Biochemist: The target is a DUF2218 domain-containing protein from Chloroflexota: MYSAVSRVKTEKASRYLKALCNHFDRKVQATYDDNHGDVQFGFGTCQMDAAGDVLTLNIQADDAEQLERVKQVVGGHLVRFAPNESLEVDWVEQA

The starting minibinder is: LKIRKDPKMEEARSLEFKVKGKNYLVFGRFWPDKKGIEADLLLFLQDDSGEILETIKEESFIVKNEKEAEKIMLKFAKRQIKELKLQ

Computed backbone of the complex, before any changes:
Amino acid sequence: MYSAVSRVKTEKASRYLKALCNHFDRKVQATYDDNHGDVQFGFGTCQMDAAGDVLTLNIQADDAEQLERVKQVVGGHLVRFAPNESLEVDWVEQA
Amino acid sequence: LKIRKDPKMEEARSLEFKVKGKNYLVFGRFWPDKKGIEADLLLFLQDDSGEILETIKEESFIVKNEKEAEKIMLKFAKRQIKELKLQ
């Protein structure tokens, strides 16, 4: 099991969480409320937490290639949903 | 042009259009605000499968109610179609 975490600073953490989960739910299973989200991509998973000005993204996959795919999907969509914020999505892998 | 309500997210609206053979999505989110509604509007470029490729523009407006939010979303979409045709 491979995993990574990113802590994204934004005053709109809850809004991005809900927008991301809503978007993903169109194609895969996603559940969410104002502060927590869970997305099952099939090739990996993501848990999202919005607390204050921090959106925390926890991702898991079975191998390194699939983990990179989850990073690109989740990070890429967050950046696309927040074009005027110049968000930095930096991943720290967890052994 | 027709605004569609998202079946699962009450705050979400969508509107799709084509310009010069490219597919676009206007994604609207209508959030509660003290003065009514904050309408957050995004314009996305999509591929043929509906995957989001790029964010073209984002604008936000404070309006009185949902009816006004839908009107401004339609105005936003029409403006984007016009600008995209001129490129």

All structures and binding outcomes here are computed predictions rather than measurements.

The first design makes the binder substitutions M9Q in a loop and E38F and F44H in strand 3. I claim it binds better than the start. Agree or disagree?

Structural biologist: Disagree; it is predicted to bind worse. Neither design is placed reliably on the target, so contacts cannot explain why. The start remains our template, the best design so far, on which the next is built.

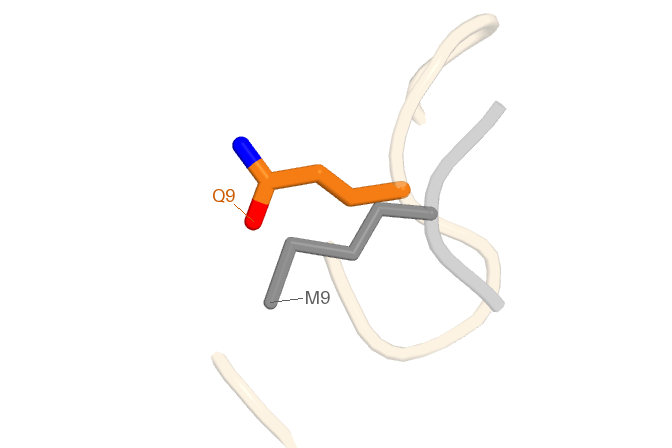
M9Q, with the old binder laid onto the new pose, the old side chain gray and the new orange; target residues, otherwise blue, are too distant to appear. These views use one predicted model apiece and draw its polar contacts as dashes; the text counts only contacts that most of the models share.

Biochemist: Hypothetically, would E51V, in a binder loop, make binding worse or better?

Structural biologist: Worse, by prediction. The binder's placement is still uncertain, leaving no structural explanation.

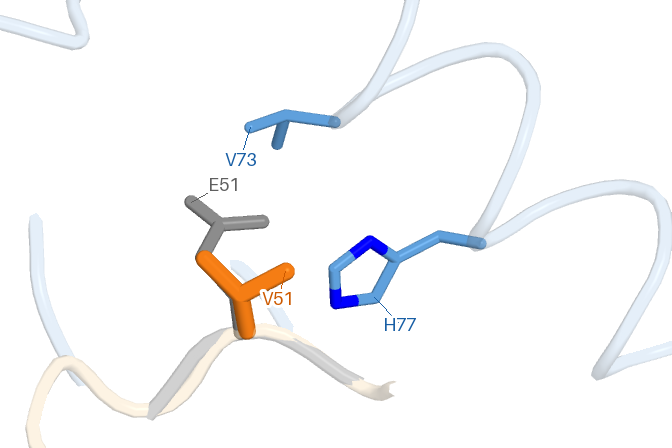
E51V, with the old binder laid onto the new pose, and target V73 and H77.

Biochemist: Relative to the template, is T55G, in strand 4, a tighter or a looser binder?

Structural biologist: Much tighter in the prediction, and it becomes the template. The binder now has a defined position, with G55 grazing target R80 and P83. Removing the branched threonine side chain may let the strand approach that surface.

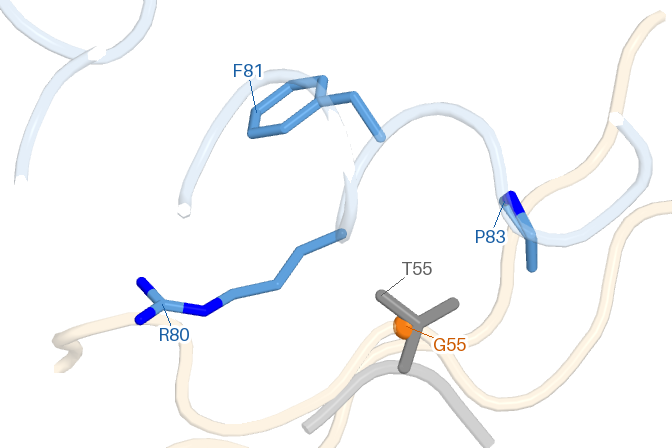
T55G with target R80, F81 and P83.

Biochemist: Binder R29, in strand 2, lightly contacts target A19. Suppose I say R29N binds better. Do you agree?

Structural biologist: No, predicted binding is far worse. N29 still brushes target A19, but binder F27 moves from there to target H23, and binder I52 loses its backbone hydrogen bond to target R80. New contacts elsewhere apparently fail to compensate.

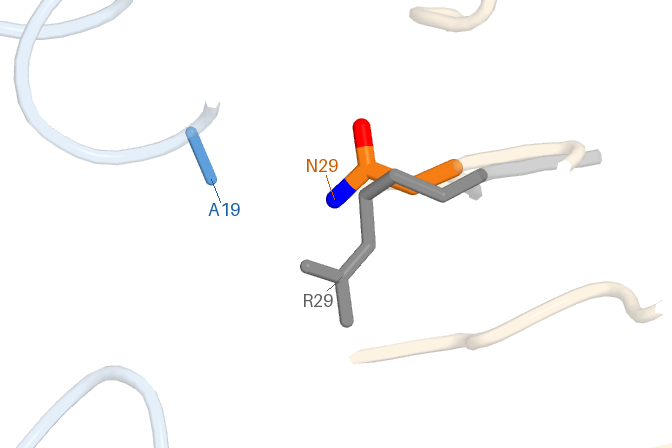
R29N with target A19.

Biochemist: Binder E54, in strand 4, just reaches target R80. Would E54R help or hurt?

Structural biologist: It is expected to hurt greatly. R54 finds no lasting target contact. A positive charge probably suits the neighbourhood of target R80 less well than a negative one.

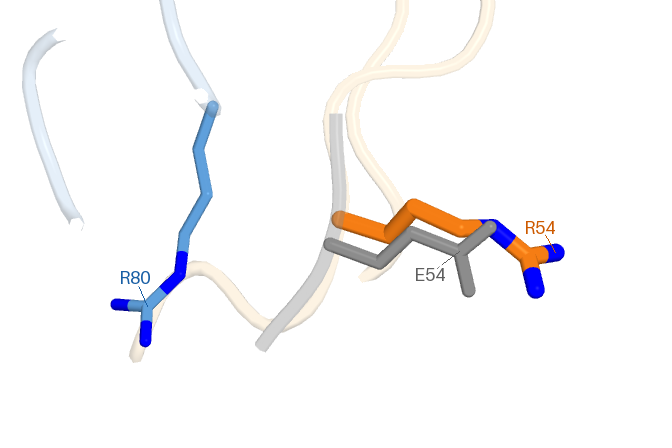
E54R with target R80.

Biochemist: Next come E11Y, G55Y and E58Y together. Binder loop residue E11 forms a salt bridge with target K18, G55 lies by target R80 and P83, and E58, in strand 4, makes a backbone hydrogen bond to target N84. Tighter or looser?

Structural biologist: Far looser, as modelled, with no dependable placement. Tyrosine at 55 may crowd the approach that glycine allows, but this design cannot separate the three effects.

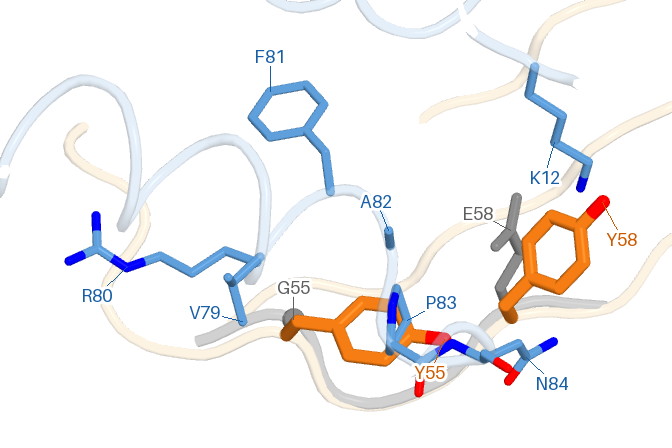
E58Y and G55Y, laid onto the earlier pose, with target K12 and V79 through N84.

Biochemist: Binder W31, in strand 2, rests against target R15. My claim is that W31G improves binding. Agree?

Structural biologist: Disagree; computed binding is far worse, and the binder's position becomes uncertain. Tryptophan offers arginine a broad aromatic face, while glycine removes that surface and may also destabilize the strand.

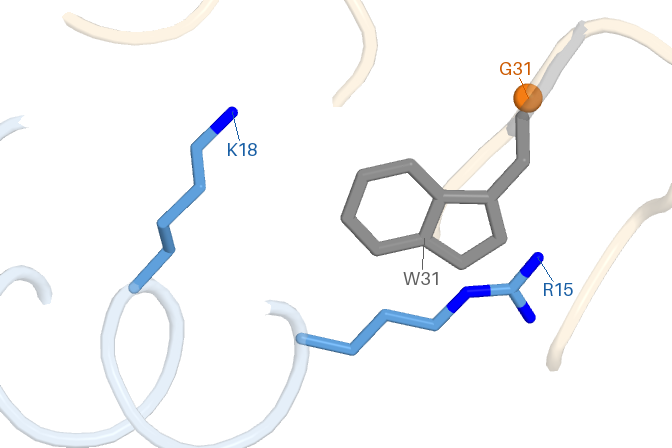
W31G, laid onto the earlier pose, with target R15 and K18.

Biochemist: Binder E11 pairs with target K18, loop residue K20 has no persistent partner, and K57 in strand 4 skims target P83. Would E11I, K20D and K57F together make binding worse or better?

Structural biologist: Much worse, the prediction says, again without a settled placement. Losing the salt bridge may contribute, though no substitution is isolated.

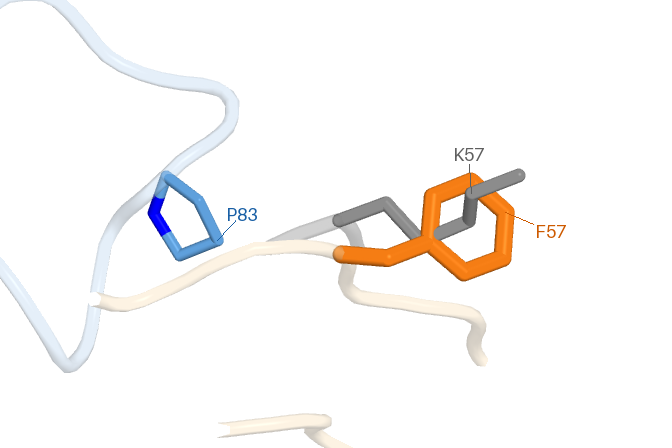
K57F with target P83.

Biochemist: Is E11Y alone, replacing that partner of target K18, tighter or looser than the template?

Structural biologist: Predicted to be far looser. Y11 holds no consistent contact, and binder F27 leaves target A19. The lost charge pair is a plausible cause, even though binder D40 gains one with target R15.

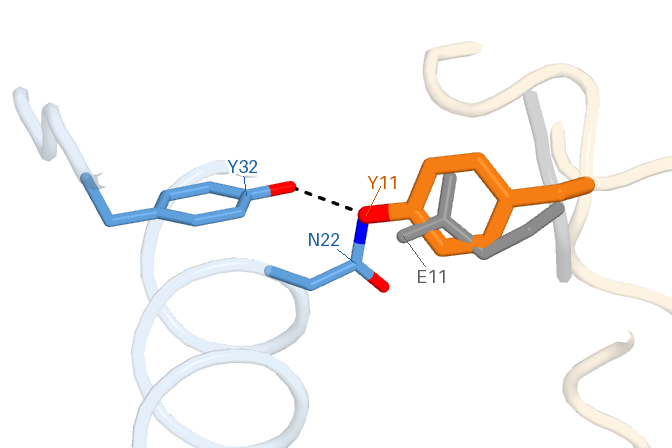
E11Y, with the old binder laid onto the new pose, and target N22 and Y32.

Biochemist: In binder strand 2, V26 has no regular target contact, F27 lies against target A19, and R29 grazes it. I propose that V26I, F27E and R29N together bind better. Agree or disagree?

Structural biologist: Agree, predicted binding improves, and this becomes the template. The binder shifts: E27 forms a salt bridge with target R26 and a hydrogen bond with H23, while N29 hydrogen-bonds to target N22. Binder M9 moves to target D25 and Y32, and the bridge from E11 to target K18 disappears, so it seems dispensable in this arrangement. Since R29N alone fares badly, its value probably depends on the accompanying substitutions; none earns sole credit.

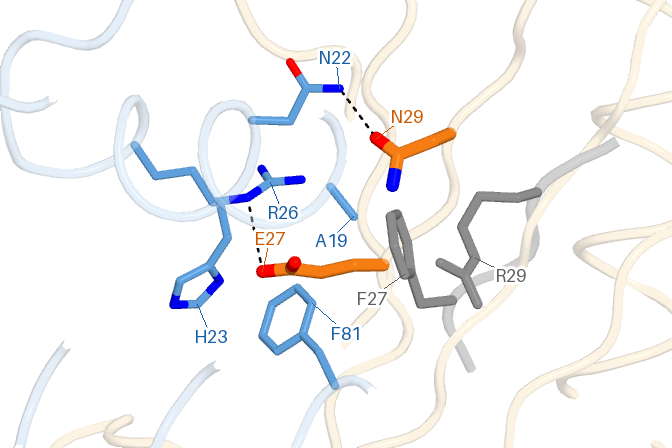
F27E and R29N with target A19, N22, H23, R26 and F81.

Biochemist: With binder N29 bonded to target N22, would N29Y make binding worse or better?

Structural biologist: Far worse, as computed. Y29 leans on target A19 without that hydrogen bond, and binder M9 loses its hold on target D25 and Y32. The ring is probably too large to replace a short amide here.

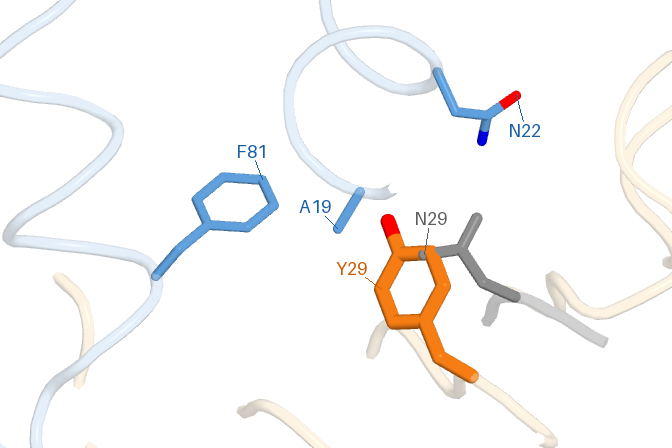
N29Y with target A19, N22 and F81.

Biochemist: Binder S60, in strand 4, makes only glancing contact with target R15. Is S60A tighter or looser?

Structural biologist: Tighter by prediction, so it joins the template. A60 has the same marginal contact, but binder E38 gains a salt bridge with target K18. The benefit may be indirect, since alanine's own contacts do not explain it.

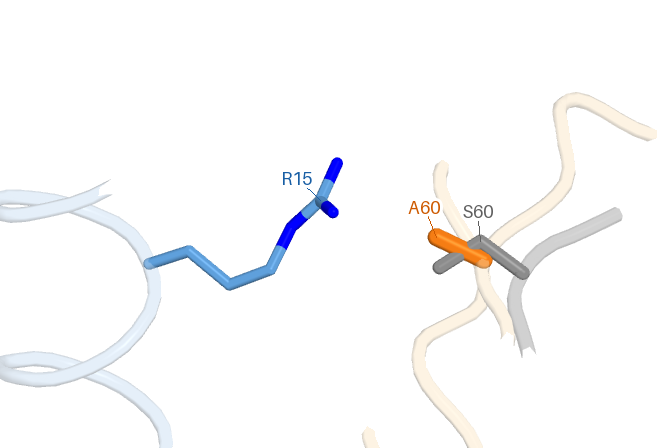
S60A with target R15.

Biochemist: Binder L42, in strand 3, sits against target F81. Would you agree that L42N binds better?

Structural biologist: I disagree; predicted binding is about equal, and the template keeps leucine. N42 only brushes target F81 and P83, while binder A60 settles against target R15. Close hydrophobic contact at 42 seems optional.

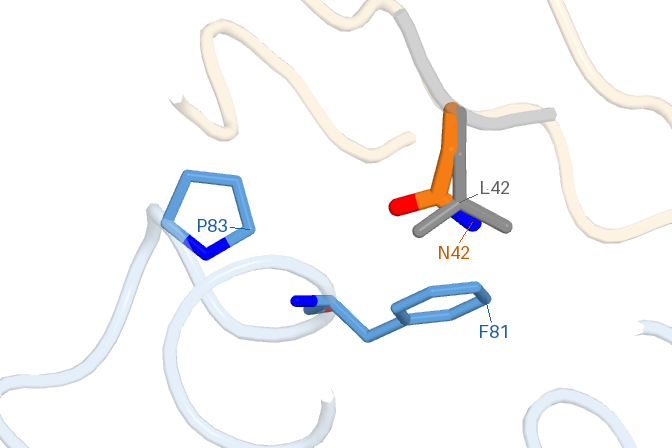
L42N with target F81 and P83.

Biochemist: Binder E58 now forms salt bridges with target K12 and R15, lies against P83, and hydrogen-bonds to N84 through both backbone and side chain. Would E58Y improve binding or worsen it?

Structural biologist: It sharply worsens modelled binding. Y58 keeps the backbone bond and contacts target K12 and P83, but both salt bridges and the side-chain hydrogen bond vanish. Aromatic contact apparently cannot replace a carboxylate between two positive residues.

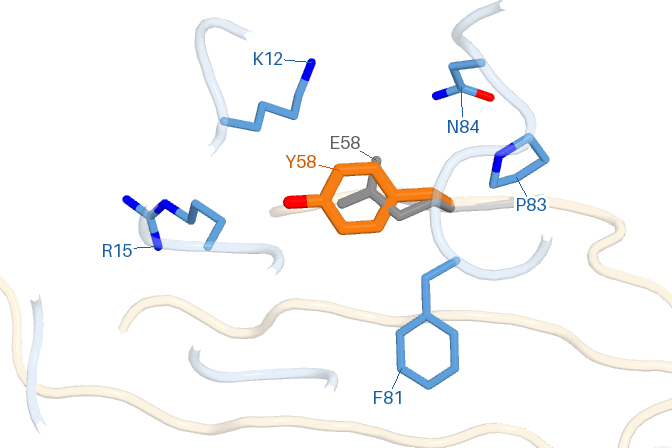
E58Y with target K12, R15, F81, P83 and N84.

Biochemist: On the template carrying A60, binder N29 contacts target A19 and bonds to N22. Is N29Y tighter or looser here?

Structural biologist: Again far looser in the prediction. Y29 retains only the contact with target A19, the binder shifts, and its W31 loses target A19 and Y32. That supports a preference for a small polar residue in this arrangement.

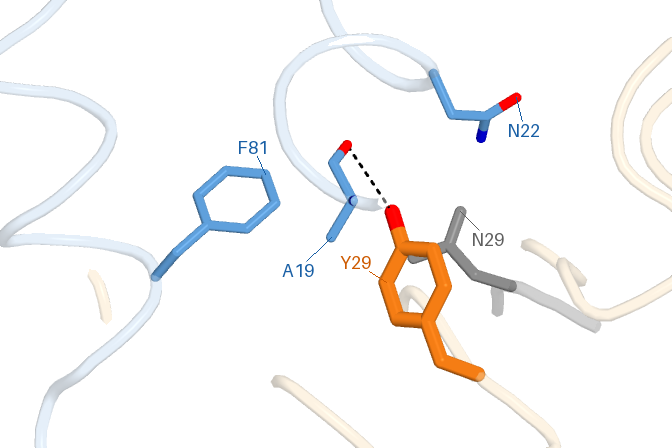
N29Y with target A19, N22 and F81.

Biochemist: Take binder E58 again, the partner of target K12 and R15. I claim E58L is the better binder. Agree or disagree?

Structural biologist: Disagree; it is expected to bind far worse. The binder shifts, and L58 keeps only target P83. Leucine and tyrosine both preserve that contact while removing the charge, which suggests the carboxylate is what matters.

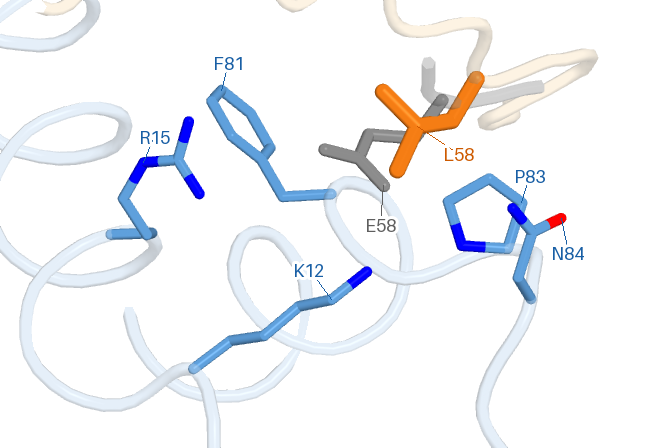
E58L with target K12, R15, F81, P83 and N84.

Biochemist: Binder loop residue K8 hydrogen-bonds to the backbone of target D25 and lies along R26. Would K8D be worse or better?

Structural biologist: Worse, according to the prediction. D8 loses those contacts and sits near target D25, where the two negative charges probably repel.

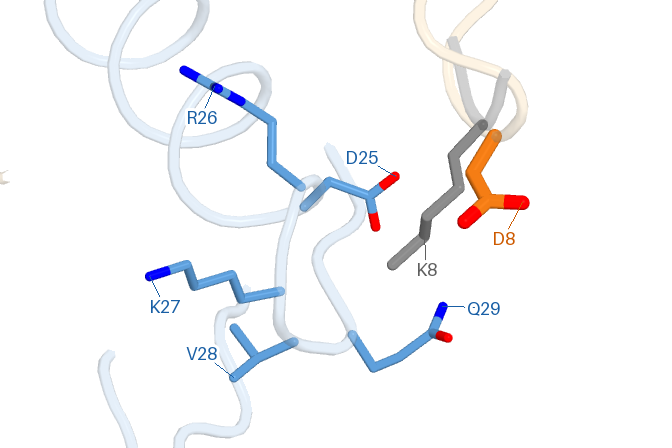
K8D with target D25 through Q29.

Biochemist: And is K8S, replacing the same lysine, tighter or looser?

Structural biologist: Neither; predicted affinity roughly matches the template, which keeps K8. S8 hardly reaches target D25, so lysine's contacts look expendable. The aspartate penalty more likely comes from adding negative charge.

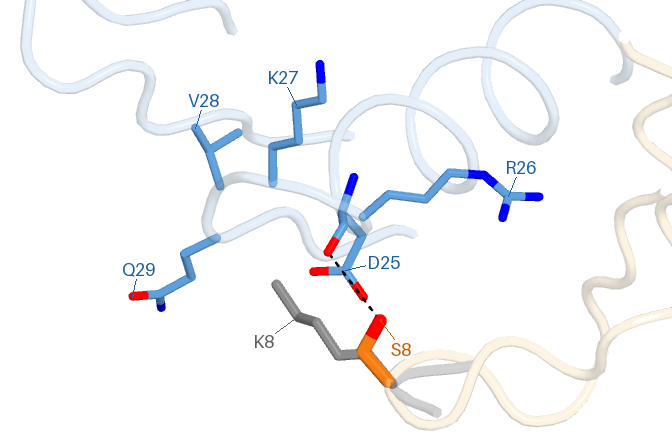
K8S with target D25 through Q29.

Biochemist: Binder E38, in strand 3, forms salt bridges with target R15 and K18. Say I claim E38K binds better. Do you agree?

Structural biologist: No, computed binding is far worse. Both bridges are gone, K38 brings a positive charge near target R15, and binder W31 loses target A19 and Y32. Repulsion probably compounds the lost attraction.

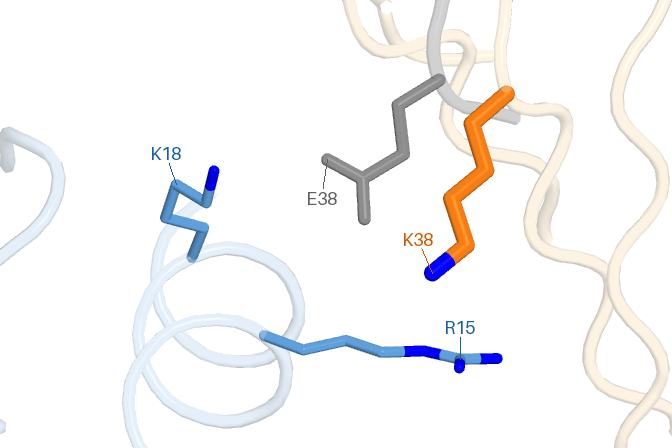
E38K with target R15 and K18.

Biochemist: Which design comes out best overall?

Structural biologist: The one carrying V26I, F27E, R29N, T55G and S60A. It has a confidently modelled interface and is predicted to bind far better than the start. Its sequence is: LKIRKDPKMEEARSLEFKVKGKNYLIEGNFWPDKKGIEADLLLFLQDDSGEILEGIKEEAFIVKNEKEAEKIMLKFAKRQIKELKLQ

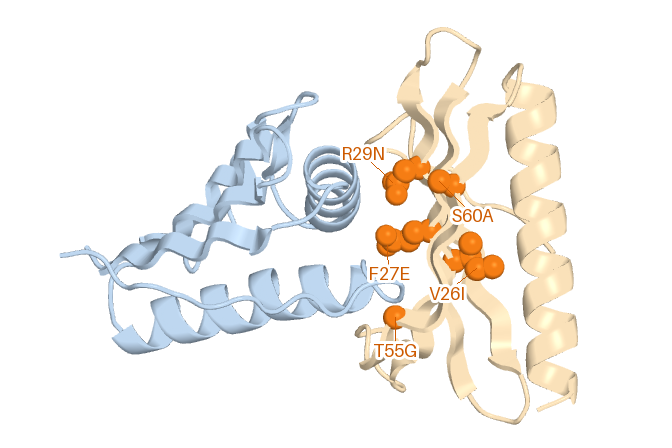
The final complex, with the target pale blue, the binder pale orange and side chains that differ from the start as orange spheres.

Biochemist: What does this target want from a binder?

Structural biologist: The predictions favor acidic side chains facing its positive patch: binder E58 against target K12 and R15, and binder E38 against target R15 and K18. They also favor glycine at binder position 55, and tryptophan over glycine at 31, where the ring ends up contacting target K18, A19 and Y32. Binder E27 and N29, introduced together with I26, supply an acid for target H23 and R26 and a short amide for target N22. Binder L42 and F44 cover target F81, while binder I52 and L53 hold target R80.

The binder tolerates asparagine at 42 and serine at 8. The predictions argue against positive charge at 38 or 54, negative charge at 8, tyrosine at 29, and trading the carboxylate at 58 for hydrophobic bulk.